Side-chain preferences of a minibinder against an archaeal fumarylacetoacetase-like protein

A histidine on a surface loop marks this site, offering its ring for packing and its polar groups for hydrogen bonds. It belongs to the target, a fumarylacetoacetase-like C-terminal domain-containing protein from Archaea, which a minibinder of 77 residues approaches with two helices. Every structure described here is modelled, and every effect on binding is a computed judgement of the predicted interface, not a measurement.

The target sequence, possibly one domain of the full protein, is: MSLSWAVFRNYEGHAKEILGDVTDYPRFFLMPPSAIIEADSTGKNDVKLLAPDEHIDFEVEMVIRLGQDLLPEKMCVGIDTTNRTRQTLAKKEGWPWLEGKGFKGSGVLGTWTNWDSRPVEIGLIQNGQIKQQDSTKKMVHSVEKLLFHLKNWYDITPGDYLWTGTPEGVGPMKLGDSIECWMNNEDGEKISSLFATCV

The starting binder sequence is: RVFTEEEKEKIYQAMEDYLENTAKSDDKLLNLLAMLDVLEDEFGVEFSEEDVEVFSDILENEGLDELLEALKEYVNQ

The two are predicted to dock like this:
Amino acid sequence: MSLSWAVFRNYEGHAKEILGDVTDYPRFFLMPPSAIIEADSTGKNDVKLLAPDEHIDFEVEMVIRLGQDLLPEKMCVGIDTTNRTRQTLAKKEGWPWLEGKGFKGSGVLGTWTNWDSRPVEIGLIQNGQIKQQDSTKKMVHSVEKLLFHLKNWYDITPGDYLWTGTPEGVGPMKLGDSIECWMNNEDGEKISSLFATCV
Amino acid sequence: RVFTEEEKEKIYQAMEDYLENTAKSDDKLLNLLAMLDVLEDEFGVEFSEEDVEVFSDILENEGLDELLEALKEYVNQ
Repeated sequence: MSLSWAVFRNYEGHAKEILGDVTDYPRFFLMPPSAIIEADSTGKNDVKLLAPDEHIDFEVEMVIRLGQDLLPEKMCVGIDTTNRTRQTLAKKEGWPWLEGKGFKGSGVLGTWTNWDSRPVEIGLIQNGQIKQQDSTKKMVHSVEKLLFHLKNWYDITPGDYLWTGTPEGVGPMKLGDSIECWMNNEDGEKISSLFATCV
Repeated sequence: RVFTEEEKEKIYQAMEDYLENTAKSDDKLLNLLAMLDVLEDEFGVEFSEEDVEVFSDILENEGLDELLEALKEYVNQ
């Protein structure tokens, strides 16, 4: 049974850096295994909009699968599909974020590739327009730092997923939207793909 | 805060995208609050409690077109 560990806010939108703070460390939320959908071998994997009259946002992320040694084994591009309407209500009320983050089909994965510690570029196109595009070198907390904190407080297991955060450019999806995500290595080669229709 | 023209274009597009969904909703106020939250968290727009009340009143009493224009004016100063 593979849990998803998702980091809260891991990209900065500006050049300014957060200087060190003794208590400044990554924080996580969970997506249950039932929320995750795997792509087929071509990268096709549809987004299900369960409440399409609410704001359901795309959030493109690099997703890591842990190996038997609890180190990164595989990576892909994915969509941390978020019901923003429910997440905002949960934040306002002090409620758990499960309705906004962990609903069925919310974790949409692309095709897997072998883990490589070098930065990658991830991006998302909605209806032919680029909405998100950035390098994982802009993450505030590295994969190593994320895993250090997870191992230090939680029992992570082989096969668990780490969702590493989304860059700027989030926005709502609508029924019938065409969503395409990619991950490129440093050489510019596409190494993970995701093709979705919002249904 | 003073936004660049590029930032304003992104903010306006986000407003239009979110309000299109709001027009379909049974709970328009809840969707409005979610949009304002995104504008603050992702785009750096600041809203006071009083601002939220003004925008809520426009939505309730005037409509989505009037709300969009008020939000654009707010961002543009």

On the binder's first helix, Tyr18 lies against target His55, Asp57, Gly171 and Pro172, while binder Asp17, Glu20 and Thr22 meet target Pro172, Lys174 and His55, respectively. On the second helix, Asn31 also engages His55, Ala34 and Val38 rest against target Arg84, and Asp37 and Asp41 pair with basic side chains. Each step below is compared with the parent sequence, meaning the best design up to that point.

The first step, L30N+N31H, is predicted to impair binding severely. In the parent sequence, binder Leu30 covers target Thr85 and Leu89, and binder Asn31 hydrogen bonds to Thr85, His55 and the backbone of Asp53. The variant cannot be placed reliably on the target. A lost hydrophobic contact or a bulky ring among closely spaced polar groups could be responsible, and neither change is kept.

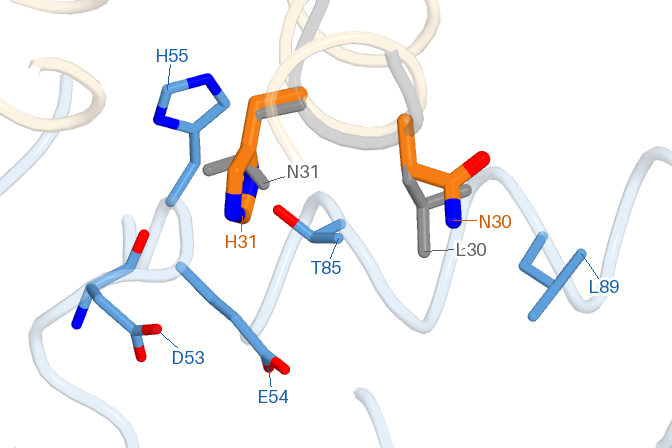
L30N+N31H is overlaid on the parent pose, with old side chains in gray, new ones in orange, and target residues, including Asp53, His55, Thr85 and Leu89, in blue. Each close-up shows one of several predicted models, with close polar atoms joined by dashes; the text follows the consensus of the predictions, so the two can differ.

V38E+E42F scores far below the parent sequence. Binder Val38 originally leans on target Arg84, and binder Glu42 on target Val170, but the variant has no dependable bound arrangement. Although glutamate near an arginine looks attractive, position 38 may need a compact nonpolar group. Its effect cannot be separated from that of the phenylalanine.

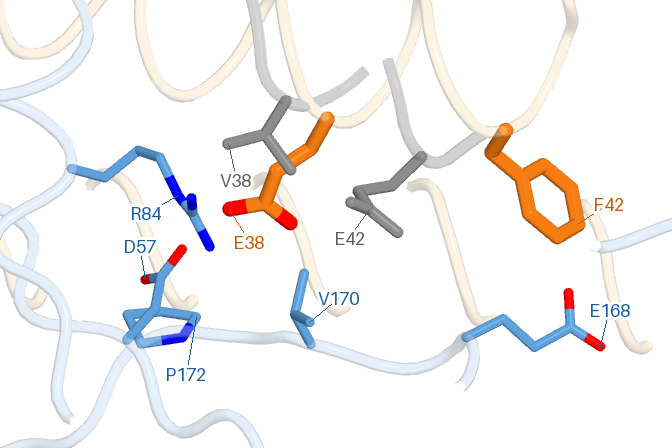
V38E+E42F is superimposed on the parent pose near target Asp57, Arg84, Glu168 and Val170.

E42Y alone is predicted to diminish binding sharply. Tyrosine replaces the glutamate that touches target Val170, and the placement of the binder becomes uncertain. The change removes a charge and adds a ring, but with no new contacts to inspect, the cause of the loss in this background is unclear.

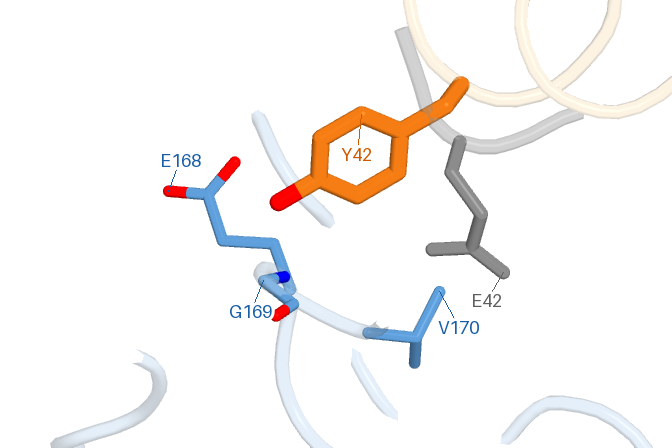
E42Y is laid onto the parent pose beside target Glu168, Gly169 and Val170.

With V38F+E42L, the design scores far below its parent. Both new side chains are hydrophobic, yet no trustworthy interface replaces the original packing against target Arg84 and Val170. Phenylalanine may be too large for the space that valine occupies, although the leucine could equally contribute.

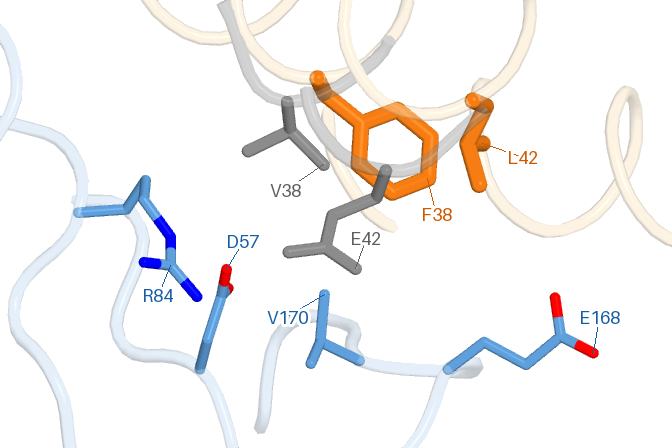
V38F+E42L appears on the parent pose with target Asp57, Arg84, Glu168 and Val170.

The next step, N31T, leaves predicted binding about unchanged. Threonine still packs against target His55 and keeps the hydrogen bond made through the binder's backbone, but the bonds to target Asp53 and Thr85 disappear. Elsewhere, binder Thr22 loses its bond to His55, and binder Lys10 gains a salt bridge to target Glu168. The lost bonds seem either modest in value or offset by this gain. Asn31 stays.

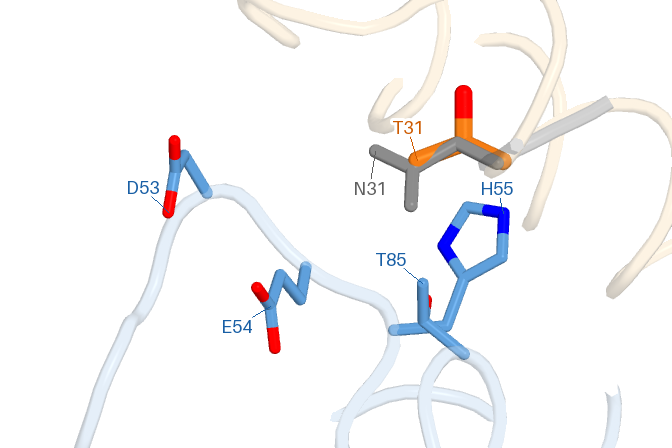
N31T is shown with target Asp53, Glu54, His55 and Thr85.

F43V is predicted to impair binding greatly. Binder Phe43 has no persistent contact with the target, so direct contacts do not explain why the valine variant lacks a credible pose. One possibility is that the large ring supports the end of the second helix.

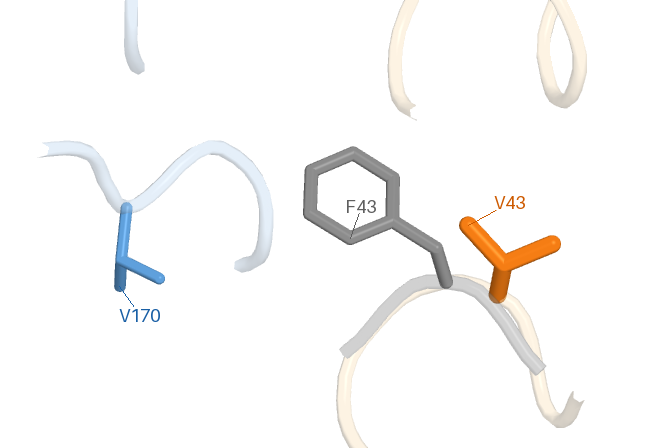
F43V is overlaid on the parent pose near target Val170.

The charge reversal D37R scores far below the parent sequence. Binder Asp37 packs against and hydrogen bonds to target Thr88 and forms a salt bridge with target Lys91, whereas the arginine variant finds no reliable position. A long, positive side chain probably turns that attraction into repulsion. The starting design remains the parent.

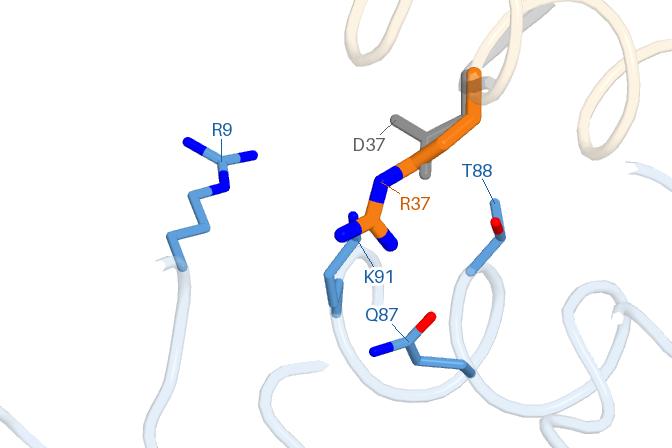
D37R is superimposed on the parent pose among target Arg9, Gln87, Thr88 and Lys91.

D41E+E42Y is predicted to improve binding. Binder Asp41 bridges target Arg9 and Lys91; the longer glutamate keeps Arg9, gives up Lys91, and reaches target His14 with packing and a hydrogen bond. Binder Tyr42 retains the contact with target Val170, lies against His14 and hydrogen bonds to target Glu59. Binder Lys10 and Asn21 also pick up target Glu168 and His55, respectively, while binder Leu30 leaves Leu89. Since E42Y alone fares so poorly, the tyrosine appears to depend on its neighbour, perhaps because the extra reach of glutamate lets the ring settle while the salt bridge holds. Both changes enter the parent sequence.

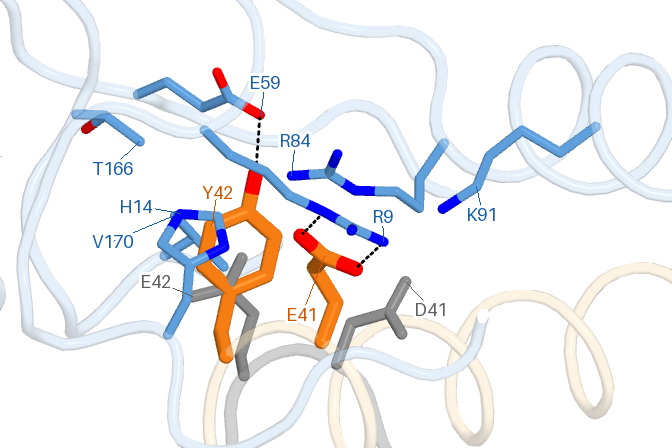
D41E+E42Y is shown with target Arg9, His14, Glu59, Lys91 and Val170.

E41Y+Y42T scores far below this new parent. Binder Tyr41 lies against target Arg9 and His14 but cannot form the salt bridge. Binder Thr42 only grazes target Gly13, Ala15 and Val170, losing the packing on His14 and the bond to Glu59. The pair thus removes both a charge match and a well-seated ring, and either loss may matter.

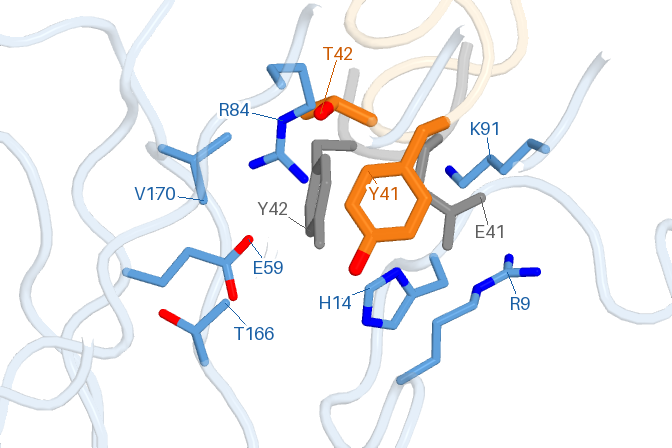
E41Y+Y42T is drawn beside target Arg9, His14, Glu59 and Val170.

N31L scores about level with the parent sequence. Like threonine, leucine preserves the packing and backbone hydrogen bond with target His55 while giving up Asp53 and Thr85. Binder Asn21 also loses touch with His55, and binder Glu41 with target His14. Position 31 appears tolerant, plausibly because a backbone bond needs no particular side chain. The change is not carried forward.

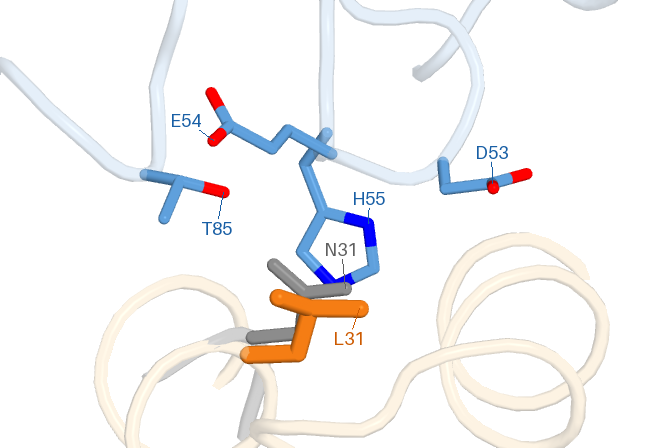
N31L is seen next to target Asp53, Glu54, His55 and Thr85.

Y18L is predicted to diminish binding heavily. Binder Tyr18 spans two target loops, touching His55 and Asp57 on one and Gly171 and Pro172 on the other, and hydrogen bonds to Asp57. With leucine, no convincing complex emerges. Hydrophobicity alone seems a poor substitute for a flat ring tipped with a hydroxyl.

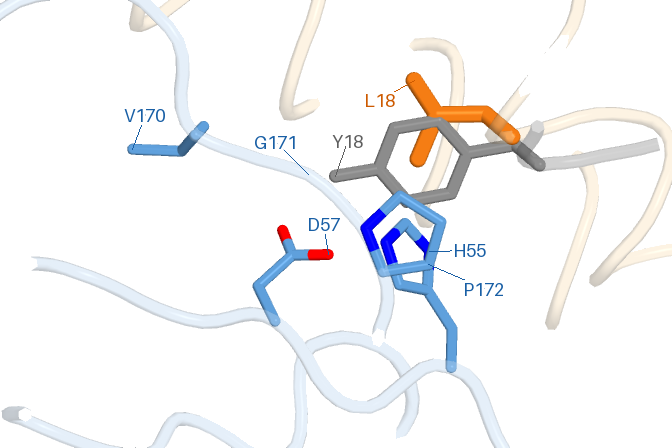
Y18L is shown among target His55, Asp57, Gly171 and Pro172.

The step D37Y scores far below its parent. The ring packs against target Arg84, Thr88 and Lys91, but the aspartate's hydrogen bond and salt bridge are gone, as is the bond from binder Glu41 to target His14. Regained contacts of binder Glu20 with target Lys174 and binder Leu30 with target Leu89 do not compensate. Together with D37R, this suggests that the position calls for a small acidic group.

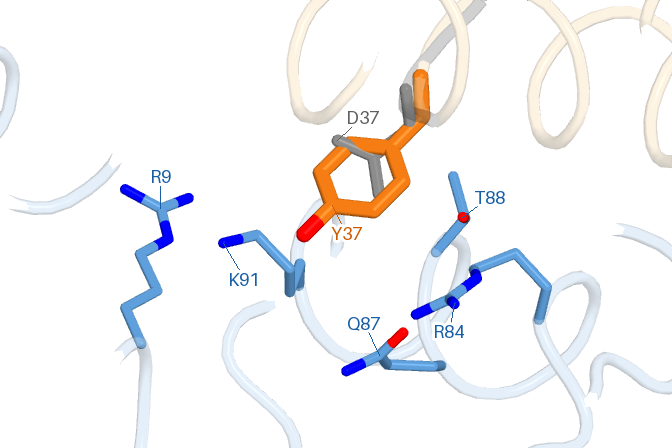
D37Y is drawn with target Arg9, Arg84, Thr88 and Lys91.

Y18V+E41T is predicted to impair binding severely. Valine lacks the ring and hydroxyl that meet target His55 and Asp57, and threonine lacks the charge that pairs with target Arg9. The resulting pose is unreliable. Y18L suggests that losing the tyrosine could suffice, but the share of each change is unknown.

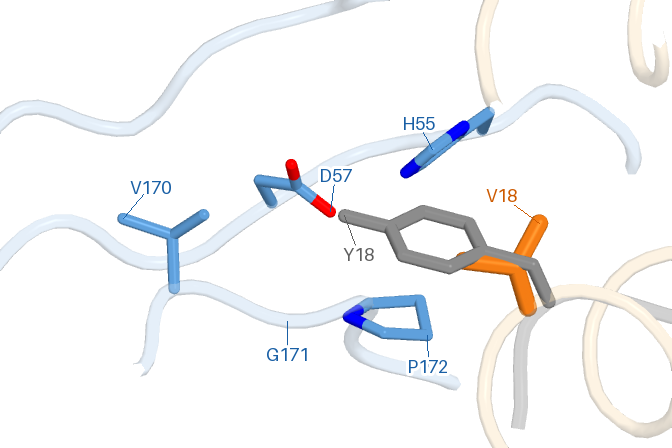
The Y18V change is shown beside target His55, Asp57, Gly171 and Pro172.

For L33Y+E41Y, the design scores far below the parent sequence. Binder Leu33 only brushes target Thr88, whereas binder Glu41 engages Arg9 and His14, and the variant cannot be positioned with confidence. Both variants carrying Tyr41 fare badly, which is consistent with a need for the acid, although neither tests that change alone.

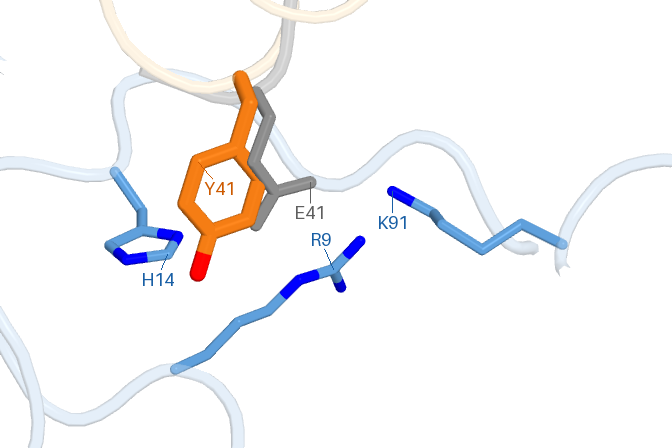
The E41Y change is overlaid on the parent pose near target Arg9, His14 and Lys91.

F43Y is predicted to boost binding. Binder Phe43 makes only glancing contact with target Ala15 and Val170, while tyrosine hydrogen bonds to the backbone of Val170. Binder Leu30 also returns to target Leu89. The added hydroxyl probably supplies a polar anchor while preserving the ring that F43V removes. Tyr43 joins the parent sequence.

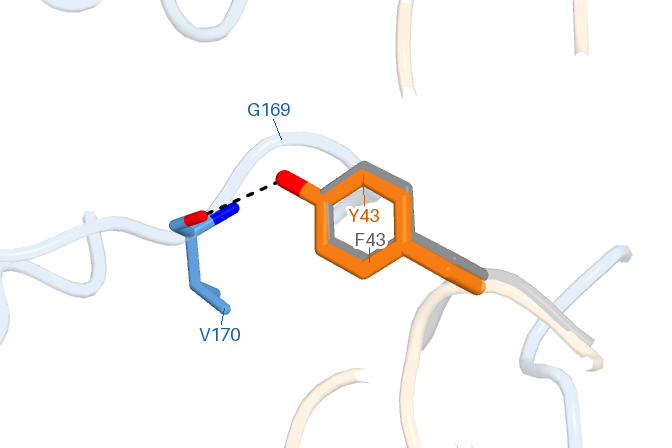
F43Y is shown with target Gly169 and Val170.

E46D makes no appreciable difference to predicted binding. Position 46 lies in a binder loop, where neither acid holds a lasting contact with the target. Shortening the side chain while keeping its charge presumably goes unnoticed at the interface, and Glu46 is retained.

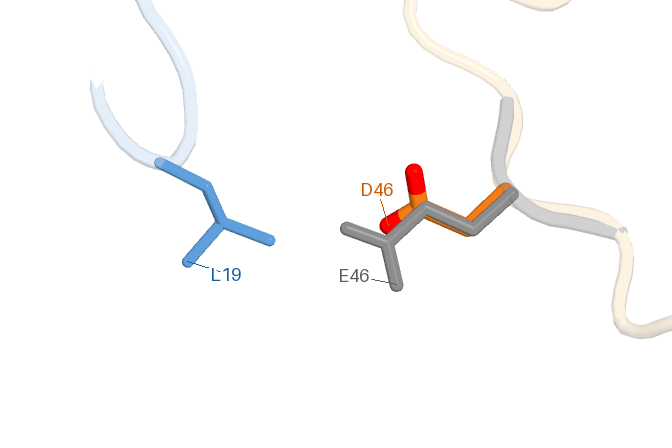
E46D is drawn together with target Leu19.

E20Y scores below the parent sequence. Binder Glu20, on the first helix, lightly touches target Lys174, and tyrosine establishes no stable contact in its place. Even a loosely paired acid may contribute electrostatic attraction that a neutral ring cannot, and the glutamate stays.

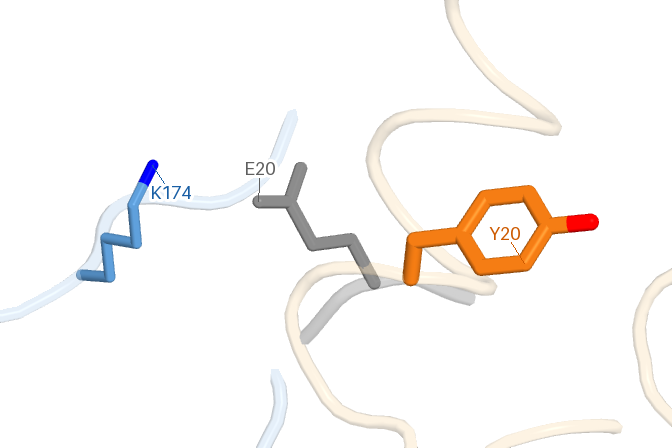
E20Y is seen near target Lys174.

N21V+D26K is predicted to improve binding. Binder Asn21 skims target His55, Pro172, Met173 and Lys174, whereas valine packs against His55 and Lys174. In the following binder loop, Asp26 has no regular partner, but Lys26 just reaches target Asp53, and binder Ser25 now rests on that residue. Closer nonpolar packing and a more favourable charge near Asp53 are both plausible causes, which this step cannot distinguish. Both changes are kept.

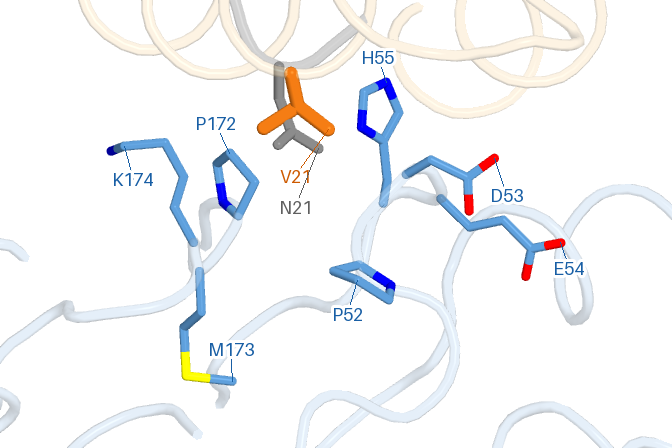
The N21V change is shown among target Asp53, His55, Pro172, Met173 and Lys174.

The best design overall carries N21V+D26K+D41E+E42Y+F43Y. It scores far above the starting design, and its interface is predicted with confidence.

Its sequence is: RVFTEEEKEKIYQAMEDYLEVTAKSKDKLLNLLAMLDVLEEYYGVEFSEEDVEVFSDILENEGLDELLEALKEYVNQ

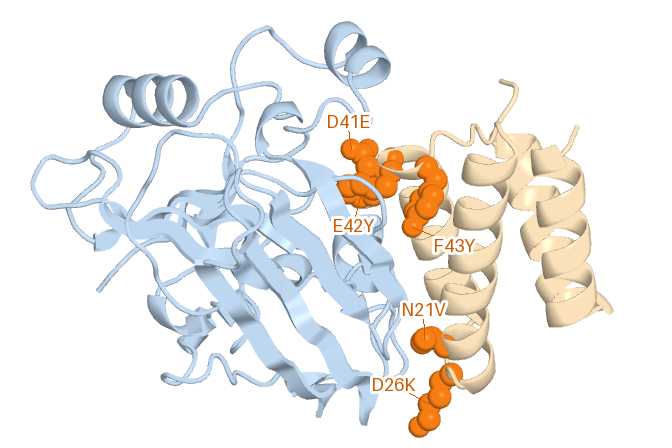
The whole final complex is shown with the target in pale blue, the binder in pale orange, and side chains that differ from the start as orange spheres.

The predictions favour a binder that presents tyrosines to this target's loops and acids to its basic patch. Binder Tyr18, Tyr42 and Tyr43 each combine packing with a hydrogen bond, to target Asp57, Glu59 and the Val170 backbone, respectively. Binder Asp37 suits target Thr88 and Lys91, while binder Glu41 reaches Arg9 and His14, and Tyr42 is favoured only alongside that glutamate. Toward the edge, the preference is for an acid at binder position 20 and for Val21 with Lys26, tested only as a pair.

Binder position 31 accepts asparagine, threonine or leucine against target His55, and position 46 accepts either acid. Leu30 and Val38 are prudently retained, though the evidence comes only from paired changes. The predictions argue most clearly against replacing the rings at binder positions 18 and 43 with smaller aliphatic groups, and against trading the acids that face target Arg9 and Lys91 for neutral or positive side chains.